Biochemist: Which surface of the target does the binder cover?

Structural biologist: The target is a DUF4251 domain-containing protein from Dysgonomonas. A 78-residue minibinder starts out covering its C-terminal strand and a neighbouring loop. All structures and outcomes here are computed, with no experimental check.

Biochemist: The target sequence is MRTTLAILFVVLLLQNVSSQSKQQSTINNKNTNHLQYTMEGKSFNIKDSMTIDITVSITSPSIIYNFCSQKKNTQIQFKWEKMDQTEDIGTFKILNGYFIDMDKNIKNKKVSGKVIIKKINYKSHITRIIAVEGLYEINIKMPDKTQKTINGNFFYEGEYTISL

The starting binder is MDEKLFELFEEYMDELKKDGFTPIDRKTLEEAFEEIRKNDIPARLYPLESNDEREVLVELSLDDDGNPGIKIHFGRKN

The two are predicted to dock like this:
Amino acid sequence: MRTTLAILFVVLLLQNVSSQSKQQSTINNKNTNHLQYTMEGKSFNIKDSMTIDITVSITSPSIIYNFCSQKKNTQIQFKWEKMDQTEDIGTFKILNGYFIDMDKNIKNKKVSGKVIIKKINYKSHITRIIAVEGLYEINIKMPDKTQKTINGNFFYEGEYTISL
Amino acid sequence: MDEKLFELFEEYMDELKKDGFTPIDRKTLEEAFEEIRKNDIPARLYPLESNDEREVLVELSLDDDGNPGIKIHFGRKN
Repeated sequence: MRTTLAILFVVLLLQNVSSQSKQQSTINNKNTNHLQYTMEGKSFNIKDSMTIDITVSITSPSIIYNFCSQKKNTQIQFKWEKMDQTEDIGTFKILNGYFIDMDKNIKNKKVSGKVIIKKINYKSHITRIIAVEGLYEINIKMPDKTQKTINGNFFYEGEYTISL
Repeated sequence: MDEKLFELFEEYMDELKKDGFTPIDRKTLEEAFEEIRKNDIPARLYPLESNDEREVLVELSLDDDGNPGIKIHFGRKN
């Protein structure tokens, strides 16, 4: 159990080293931090106040990523879990999250769906930044009680926190 | 002190030491948490010394139940 947590951290650091070629590919991608989605035929692009946090579980063999994009009247947040010894890239179930748009009276505090991680750069675990690129699909409830699926993409490069 | 937490933190410190950061040792952690408890301090912050462009900041705190927590912030120096 402790060995699994220690292996997870060492694997993350080793994955960063072994992912050096992936970091070069990600560095060449000149994306700007954003969260994009389409809703009711309109495109939305949020560029403000993005964070990513990583929680290392001491009780299970996994890590949890938490991506949050927030501005004055909106908050979109989702978590996904990566099991130890699995690829960082792929499709992950959204554990929990928020989809709040006060201008449209949308207040979902427990969203479901999936995230598709296309690139994630820990190439040098010693880098001061993380880079993540992905697609997502979330299910929300509209004010009229109908269900909608929101599709979008995101990119984040910046500071990050590992919580133990 | 949670032995699992400290073992995991030490492995992060071992890896960061390979990258030229000066680690925080267990004695320093134990003294910091004791001081946090004794003085009811919300958190202690330790920037790791290095010649690197990167900044690593270790945050030590207690949760509402008094259990130790460690956060490692990875950023850029100004």

What does round one, Leu5Tyr/Phe9Arg/Glu15Tyr, do?

Structural biologist: It gives a predicted loss, so the start remains the working design. All three mutations lie in the binder's first helix, where Leu5 and Phe9 rest against target Leu164. The pose changes and none of the replacements keeps a stable contact. More polar side chains probably suit that leucine poorly.

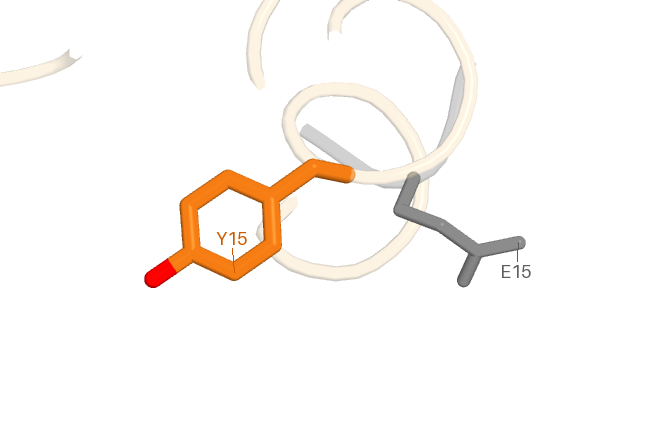
Glu15Tyr, old binder overlaid on the new pose, with the old side chain gray and the new orange; target residues, blue in close-ups, are too distant to draw. Here and below, any dashes link polar atoms that lie close in one sampled model; a bond that most other predictions lack is treated as absent in the text.

Biochemist: And Gly69Lys/Asn78Asp?

Structural biologist: A predicted gain, making this the working design. Neither position, in the third strand and at the C-terminus respectively, holds the target before or after, and binder Asp19 loses its hydrogen bond to target His125. The contacts don't explain the gain.

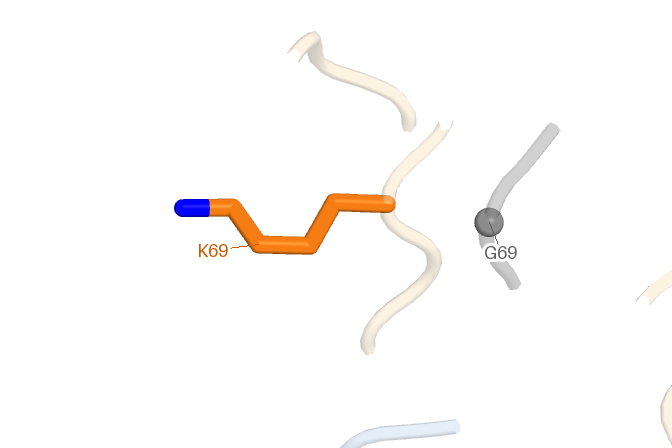
Gly69Lys, with no target residue near enough to draw.

Biochemist: What about Glu11Pro/Glu15Asp/Asp19Glu/Phe74Leu?

Structural biologist: The predicted loss is large, with no reliable placement of the binder. In the working design, Asp19 forms a salt bridge with target Arg128, while Phe74, in the third strand, lies against target Arg128, Tyr160 and Ile162. Leucine may fill that space poorly, and proline could disrupt the helix.

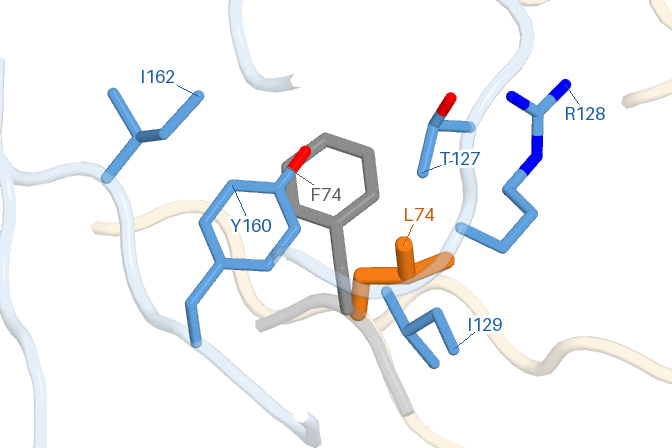
Phe74Leu overlaid on the earlier pose, near target Arg128, Tyr160 and Ile162.

Biochemist: How does Glu15Phe/Lys18Leu/Phe74Ser/Gly75Glu fare?

Structural biologist: It brings a large predicted loss and an uncertain pose. Serine removes the ring at 74, and glutamate replaces a flexible glycine near target Glu159, risking repulsion. The helix positions have little contact to lose.

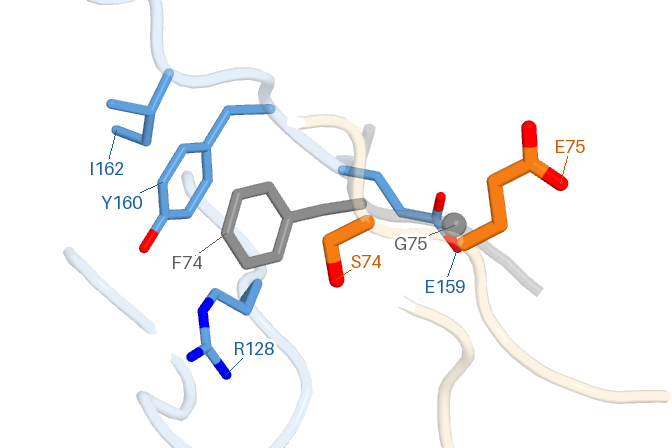
Phe74Ser/Gly75Glu with target Arg128, Glu159, Tyr160 and Ile162.

Biochemist: Next, Leu8Gln/Arg54Lys/Ile72Leu/Arg76Leu?

Structural biologist: Another large predicted loss, without a dependable complex. Binder Leu8 sits against target Val56 and Leu164, greasy company for a polar glutamine. Binder Arg54 also leans on target Arg128, and Ile72 pairs with target Ile162, so blame is hard to assign.

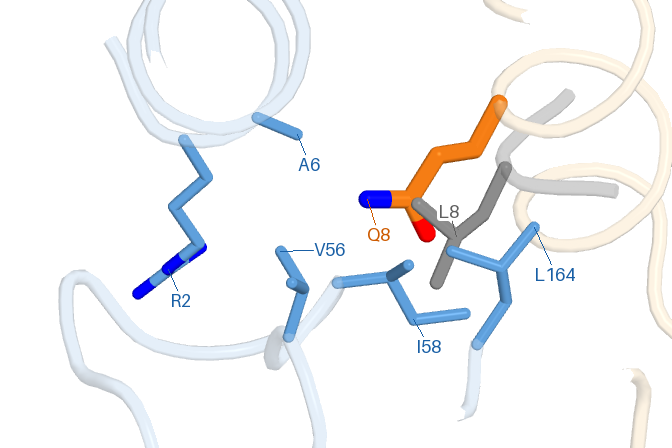
Leu8Gln with target residues including Val56, Ile58 and Leu164.

Biochemist: And Leu5Ala/Glu11Asp/Ile72Leu?

Structural biologist: Again the predicted loss is large and the placement unresolved. Alanine shortens a side chain touching target Ile58 and Leu164. Position 72 bonds through its backbone, which leucine could also do, but leucine favors strands less than the beta-branched isoleucine.

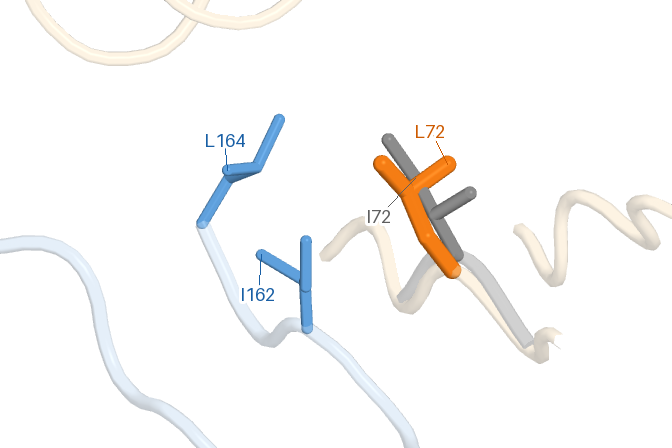
Ile72Leu overlaid on the earlier pose, beside target Ile162 and Leu164.

Biochemist: What happens with Tyr12Ile/Phe74Arg?

Structural biologist: A large predicted loss, with no trustworthy pose. Both original rings touch target Ile162, and Tyr12 also reaches target Leu164 from the helix. The mutations probably strip cover from this hydrophobic patch while putting positive charge near target Arg128.

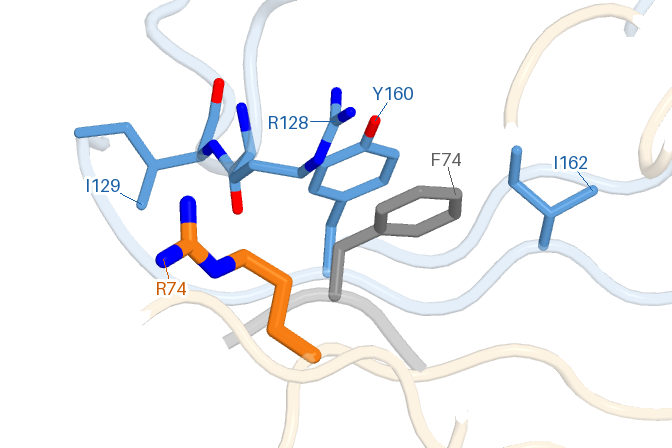
Phe74Arg overlaid on the earlier pose, near target Arg128, Tyr160 and Ile162.

Biochemist: And Phe9Val/Tyr46Glu/Glu49His?

Structural biologist: This yields a large predicted gain and becomes the working design. Val9 keeps hydrophobic contact with target Leu164 using less bulk, while 46 and 49, in the first strand, stay off the interface. Binder Arg54 gains a hydrogen bond to target Thr127, and Arg76 a salt bridge to target Glu159, though contacts with target Thr161 and Ser163 loosen. The binder may settle differently, but no single mutation can take credit.

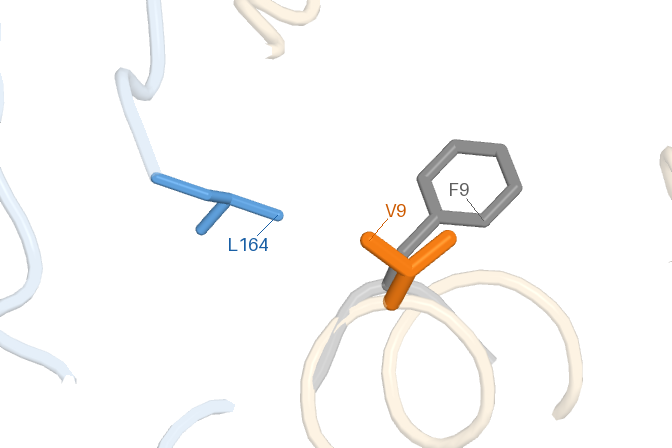
Phe9Val beside target Leu164.

Biochemist: What about Lys4Gln/Glu11Gln/Ile70Val/Arg76Ile?

Structural biologist: A predicted gain, and all four carry forward. Val70 retains the backbone bond to target Leu164 and adds side-chain contact, perhaps fitting more snugly. Gln4 touches target Ile58 as lysine did, and Gln11 has no lasting partner. Ile76 gives up the bridge to target Glu159, which therefore seems dispensable.

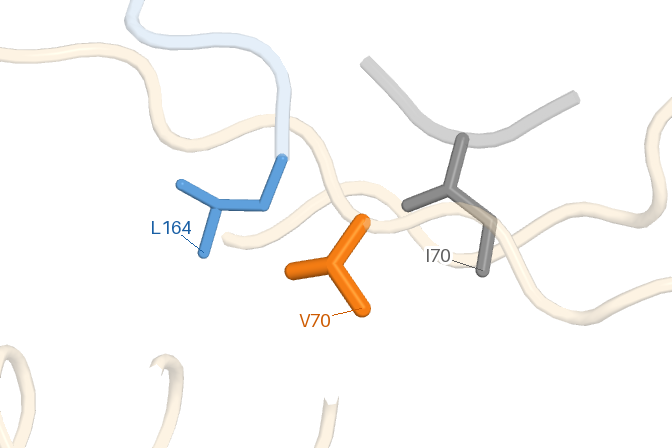
Ile70Val beside target Leu164.

Biochemist: How about Gln4His/Lys71Gln?

Structural biologist: That is a large predicted loss. In the third strand, Lys71 lies along target Thr161 and Ser163; glutamine hydrogen-bonds to the serine but leaves the threonine. The pose shifts, with His4 off target Ile58 and binder Tyr12 off target Ile126. The new bond apparently cannot replace that packing.

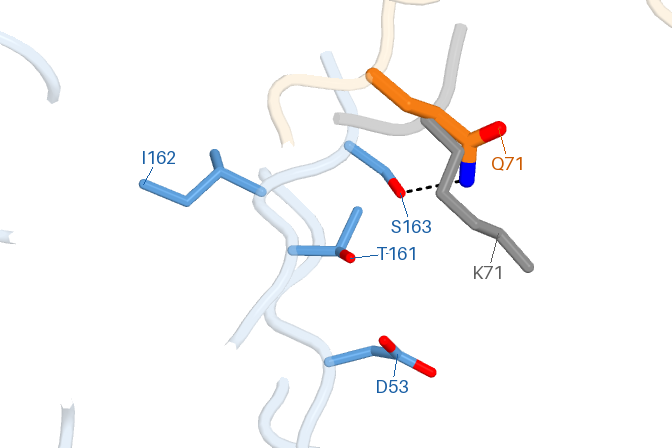
Lys71Gln with target Asp53, Thr161, Ile162 and Ser163.

Biochemist: And Gln11Glu/Glu15Leu/Phe21Ile/Asp78Phe?

Structural biologist: The predicted loss is large, and the binder's position is uncertain. In the working design, Glu15 hydrogen-bonds to target His125, loop residue Phe21 touches target Thr127, and Asp78 engages target Arg128 by a salt bridge and target Ile129 through that residue's backbone. Hydrophobic replacements cannot make those polar bonds.

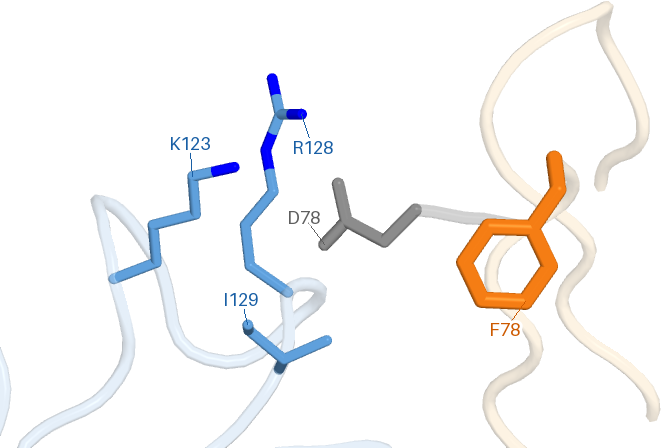
Asp78Phe overlaid on the earlier pose, near target Lys123, Arg128 and Ile129.

Biochemist: What does Glu15Val/Arg54Asp do?

Structural biologist: It produces a large predicted loss. Asp54, in the second strand, removes a like-charge pairing with target Arg128 and bonds to the backbone of target Thr127, which sounds helpful. But Val15 abandons target His125 and Ile126, and binder Leu5 and Tyr12 lose contacts too. A loosened helix may outweigh any electrostatic benefit.

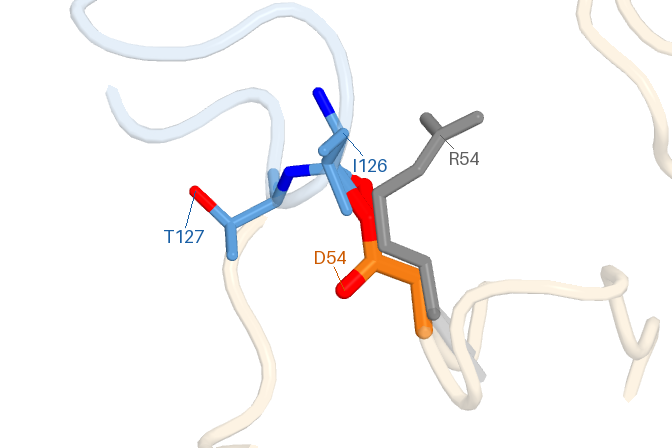
Arg54Asp, old binder overlaid on the new pose, with target Ile126 and Thr127.

Biochemist: Next, Glu7Val/Phe74Leu/Gly75Ala?

Structural biologist: A large predicted loss, with no credible docking. Position 7 has no partner and Gly75 only brushes the target, whereas Phe74 now spans target Ile126, Thr127, Tyr160 and Ile162. Shrinking it is the likeliest cause, though alanine may also strain the loop.

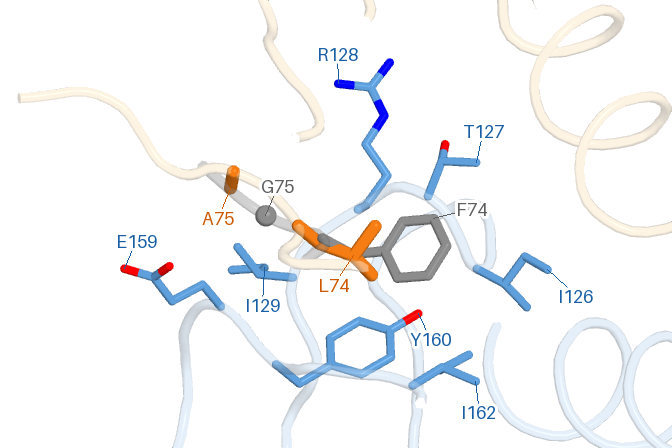
Phe74Leu/Gly75Ala overlaid on the earlier pose, with target Ile126 through Ile129, Glu159, Tyr160 and Ile162.

Biochemist: And Leu8Phe/Leu16Ile/Asp19His/Lys71Gln?

Structural biologist: Here too the predicted loss is large and the pose unreliable. Every mutation alters a contact: binder Leu8 with target Leu164, binder Leu16 and Asp19 with target Thr127, and binder Lys71 with the target's strand. Their effects cannot be separated.

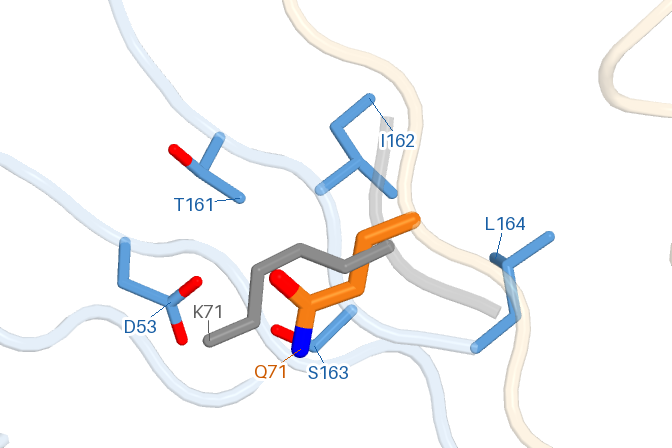
Lys71Gln overlaid on the earlier pose, near target Asp53 and Thr161 through Leu164.

Biochemist: What about Gln11Glu/Val70Ile/Ile76Arg/Asp78Asn?

Structural biologist: These reversions to starting residues give a large predicted loss. Ile70 keeps only its backbone bond to target Leu164, Arg76 approaches the like charge of target Lys123, and neutral Asn78 lets go of target Arg128 and Ile129. The pose shifts, pulling binder Asp19 from target Thr127. Glu11's new contact with target Ile7 evidently doesn't compensate.

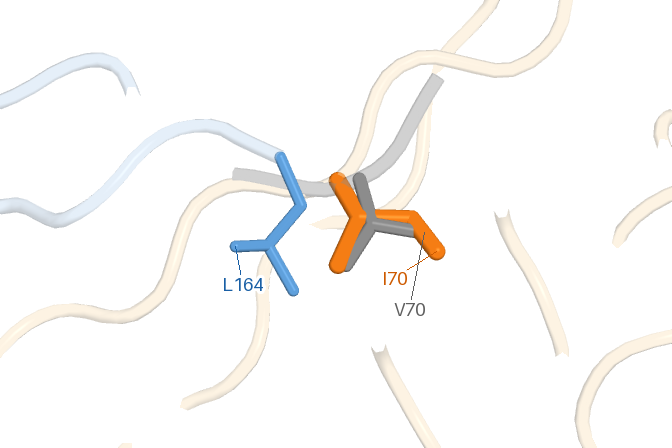
Val70Ile beside target Leu164.

Biochemist: And Leu8Phe/Phe74Tyr?

Structural biologist: A large predicted loss, leaving no convincing complex. Both mutations add bulk, one against target Leu164, the other between the target's loop and strand. Crowding or a buried hydroxyl could be responsible.

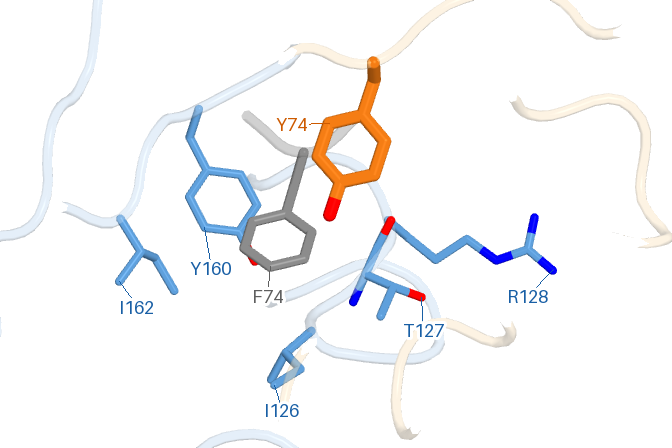
Phe74Tyr overlaid on the earlier pose, with target Ile126, Thr127, Arg128, Tyr160 and Ile162.

Biochemist: How does Asp2Val/Tyr12Phe/Glu15Thr/Ile72Val fare?

Structural biologist: It is a predicted loss. Val72 preserves the strand pairing, and Phe12 keeps target Ile162 and Leu164, but positions 12 and 15 trade target Ile126 for target Val10 and Leu14, respectively. The helix also leaves target Ile58, and binder Asp19 switches its bond from target Thr127 to His125, suggesting a less favorable seating.

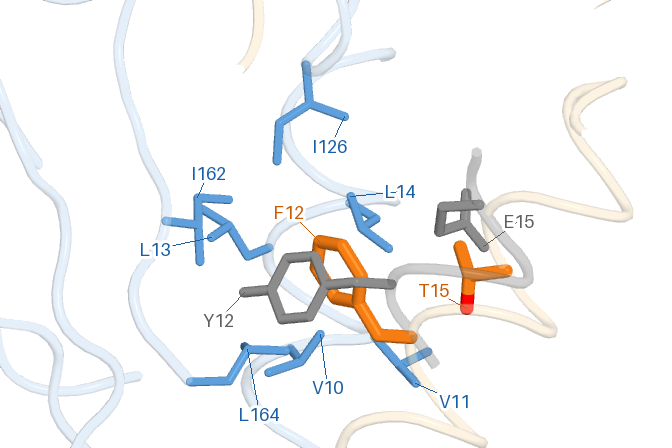
Tyr12Phe/Glu15Thr with target residues including Val10, Leu14, Ile126, Ile162 and Leu164.

Biochemist: Which design is best overall?

Structural biologist: The working design from round nine, with a large predicted gain over the start and a confidently modelled interface. Its sequence is MDEQLFELVEQYMDELKKDGFTPIDRKTLEEAFEEIRKNDIPARLEPLHSNDEREVLVELSLDDDGNPKVKIHFGIKD

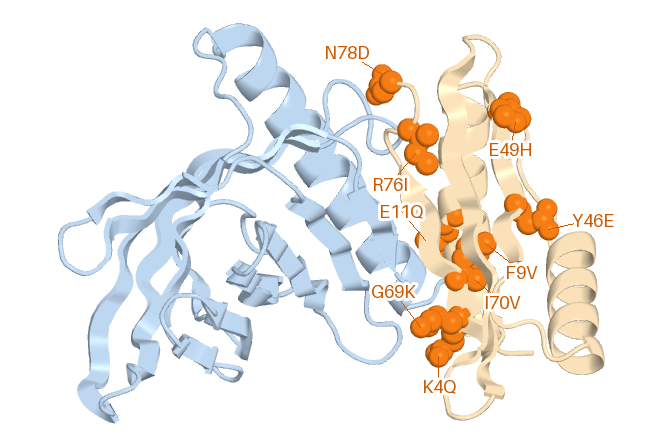
The final complex, target pale blue and binder pale orange, with side chains that differ from the start as orange spheres.

Biochemist: What does this target want from a binder?

Structural biologist: The predictions favor a strand whose backbone, at binder positions 70, 72 and 74, pairs with target Leu164, Ile162 and Tyr160. They favor beta-branched Val70 and Ile72, a long lysine at 71, and phenylalanine at 74. On the binder's helix, aliphatic Leu5, Leu8 and Val9 surround target Leu164, with Tyr12 extending the cover to target Ile126 and Ile162. Toward the target's loop, they favor the binder's acidic Glu15, Asp19 and Asp78, bonding to target His125, Thr127 and Arg128 respectively, supported by binder Leu16, Phe21 and Arg54.

They argue against replacing Phe74, resizing or polarizing Leu5 and Leu8, removing those acids, or trading packing for an isolated hydrogen bond. Since mutations always come in groups, each single-position preference remains an inference.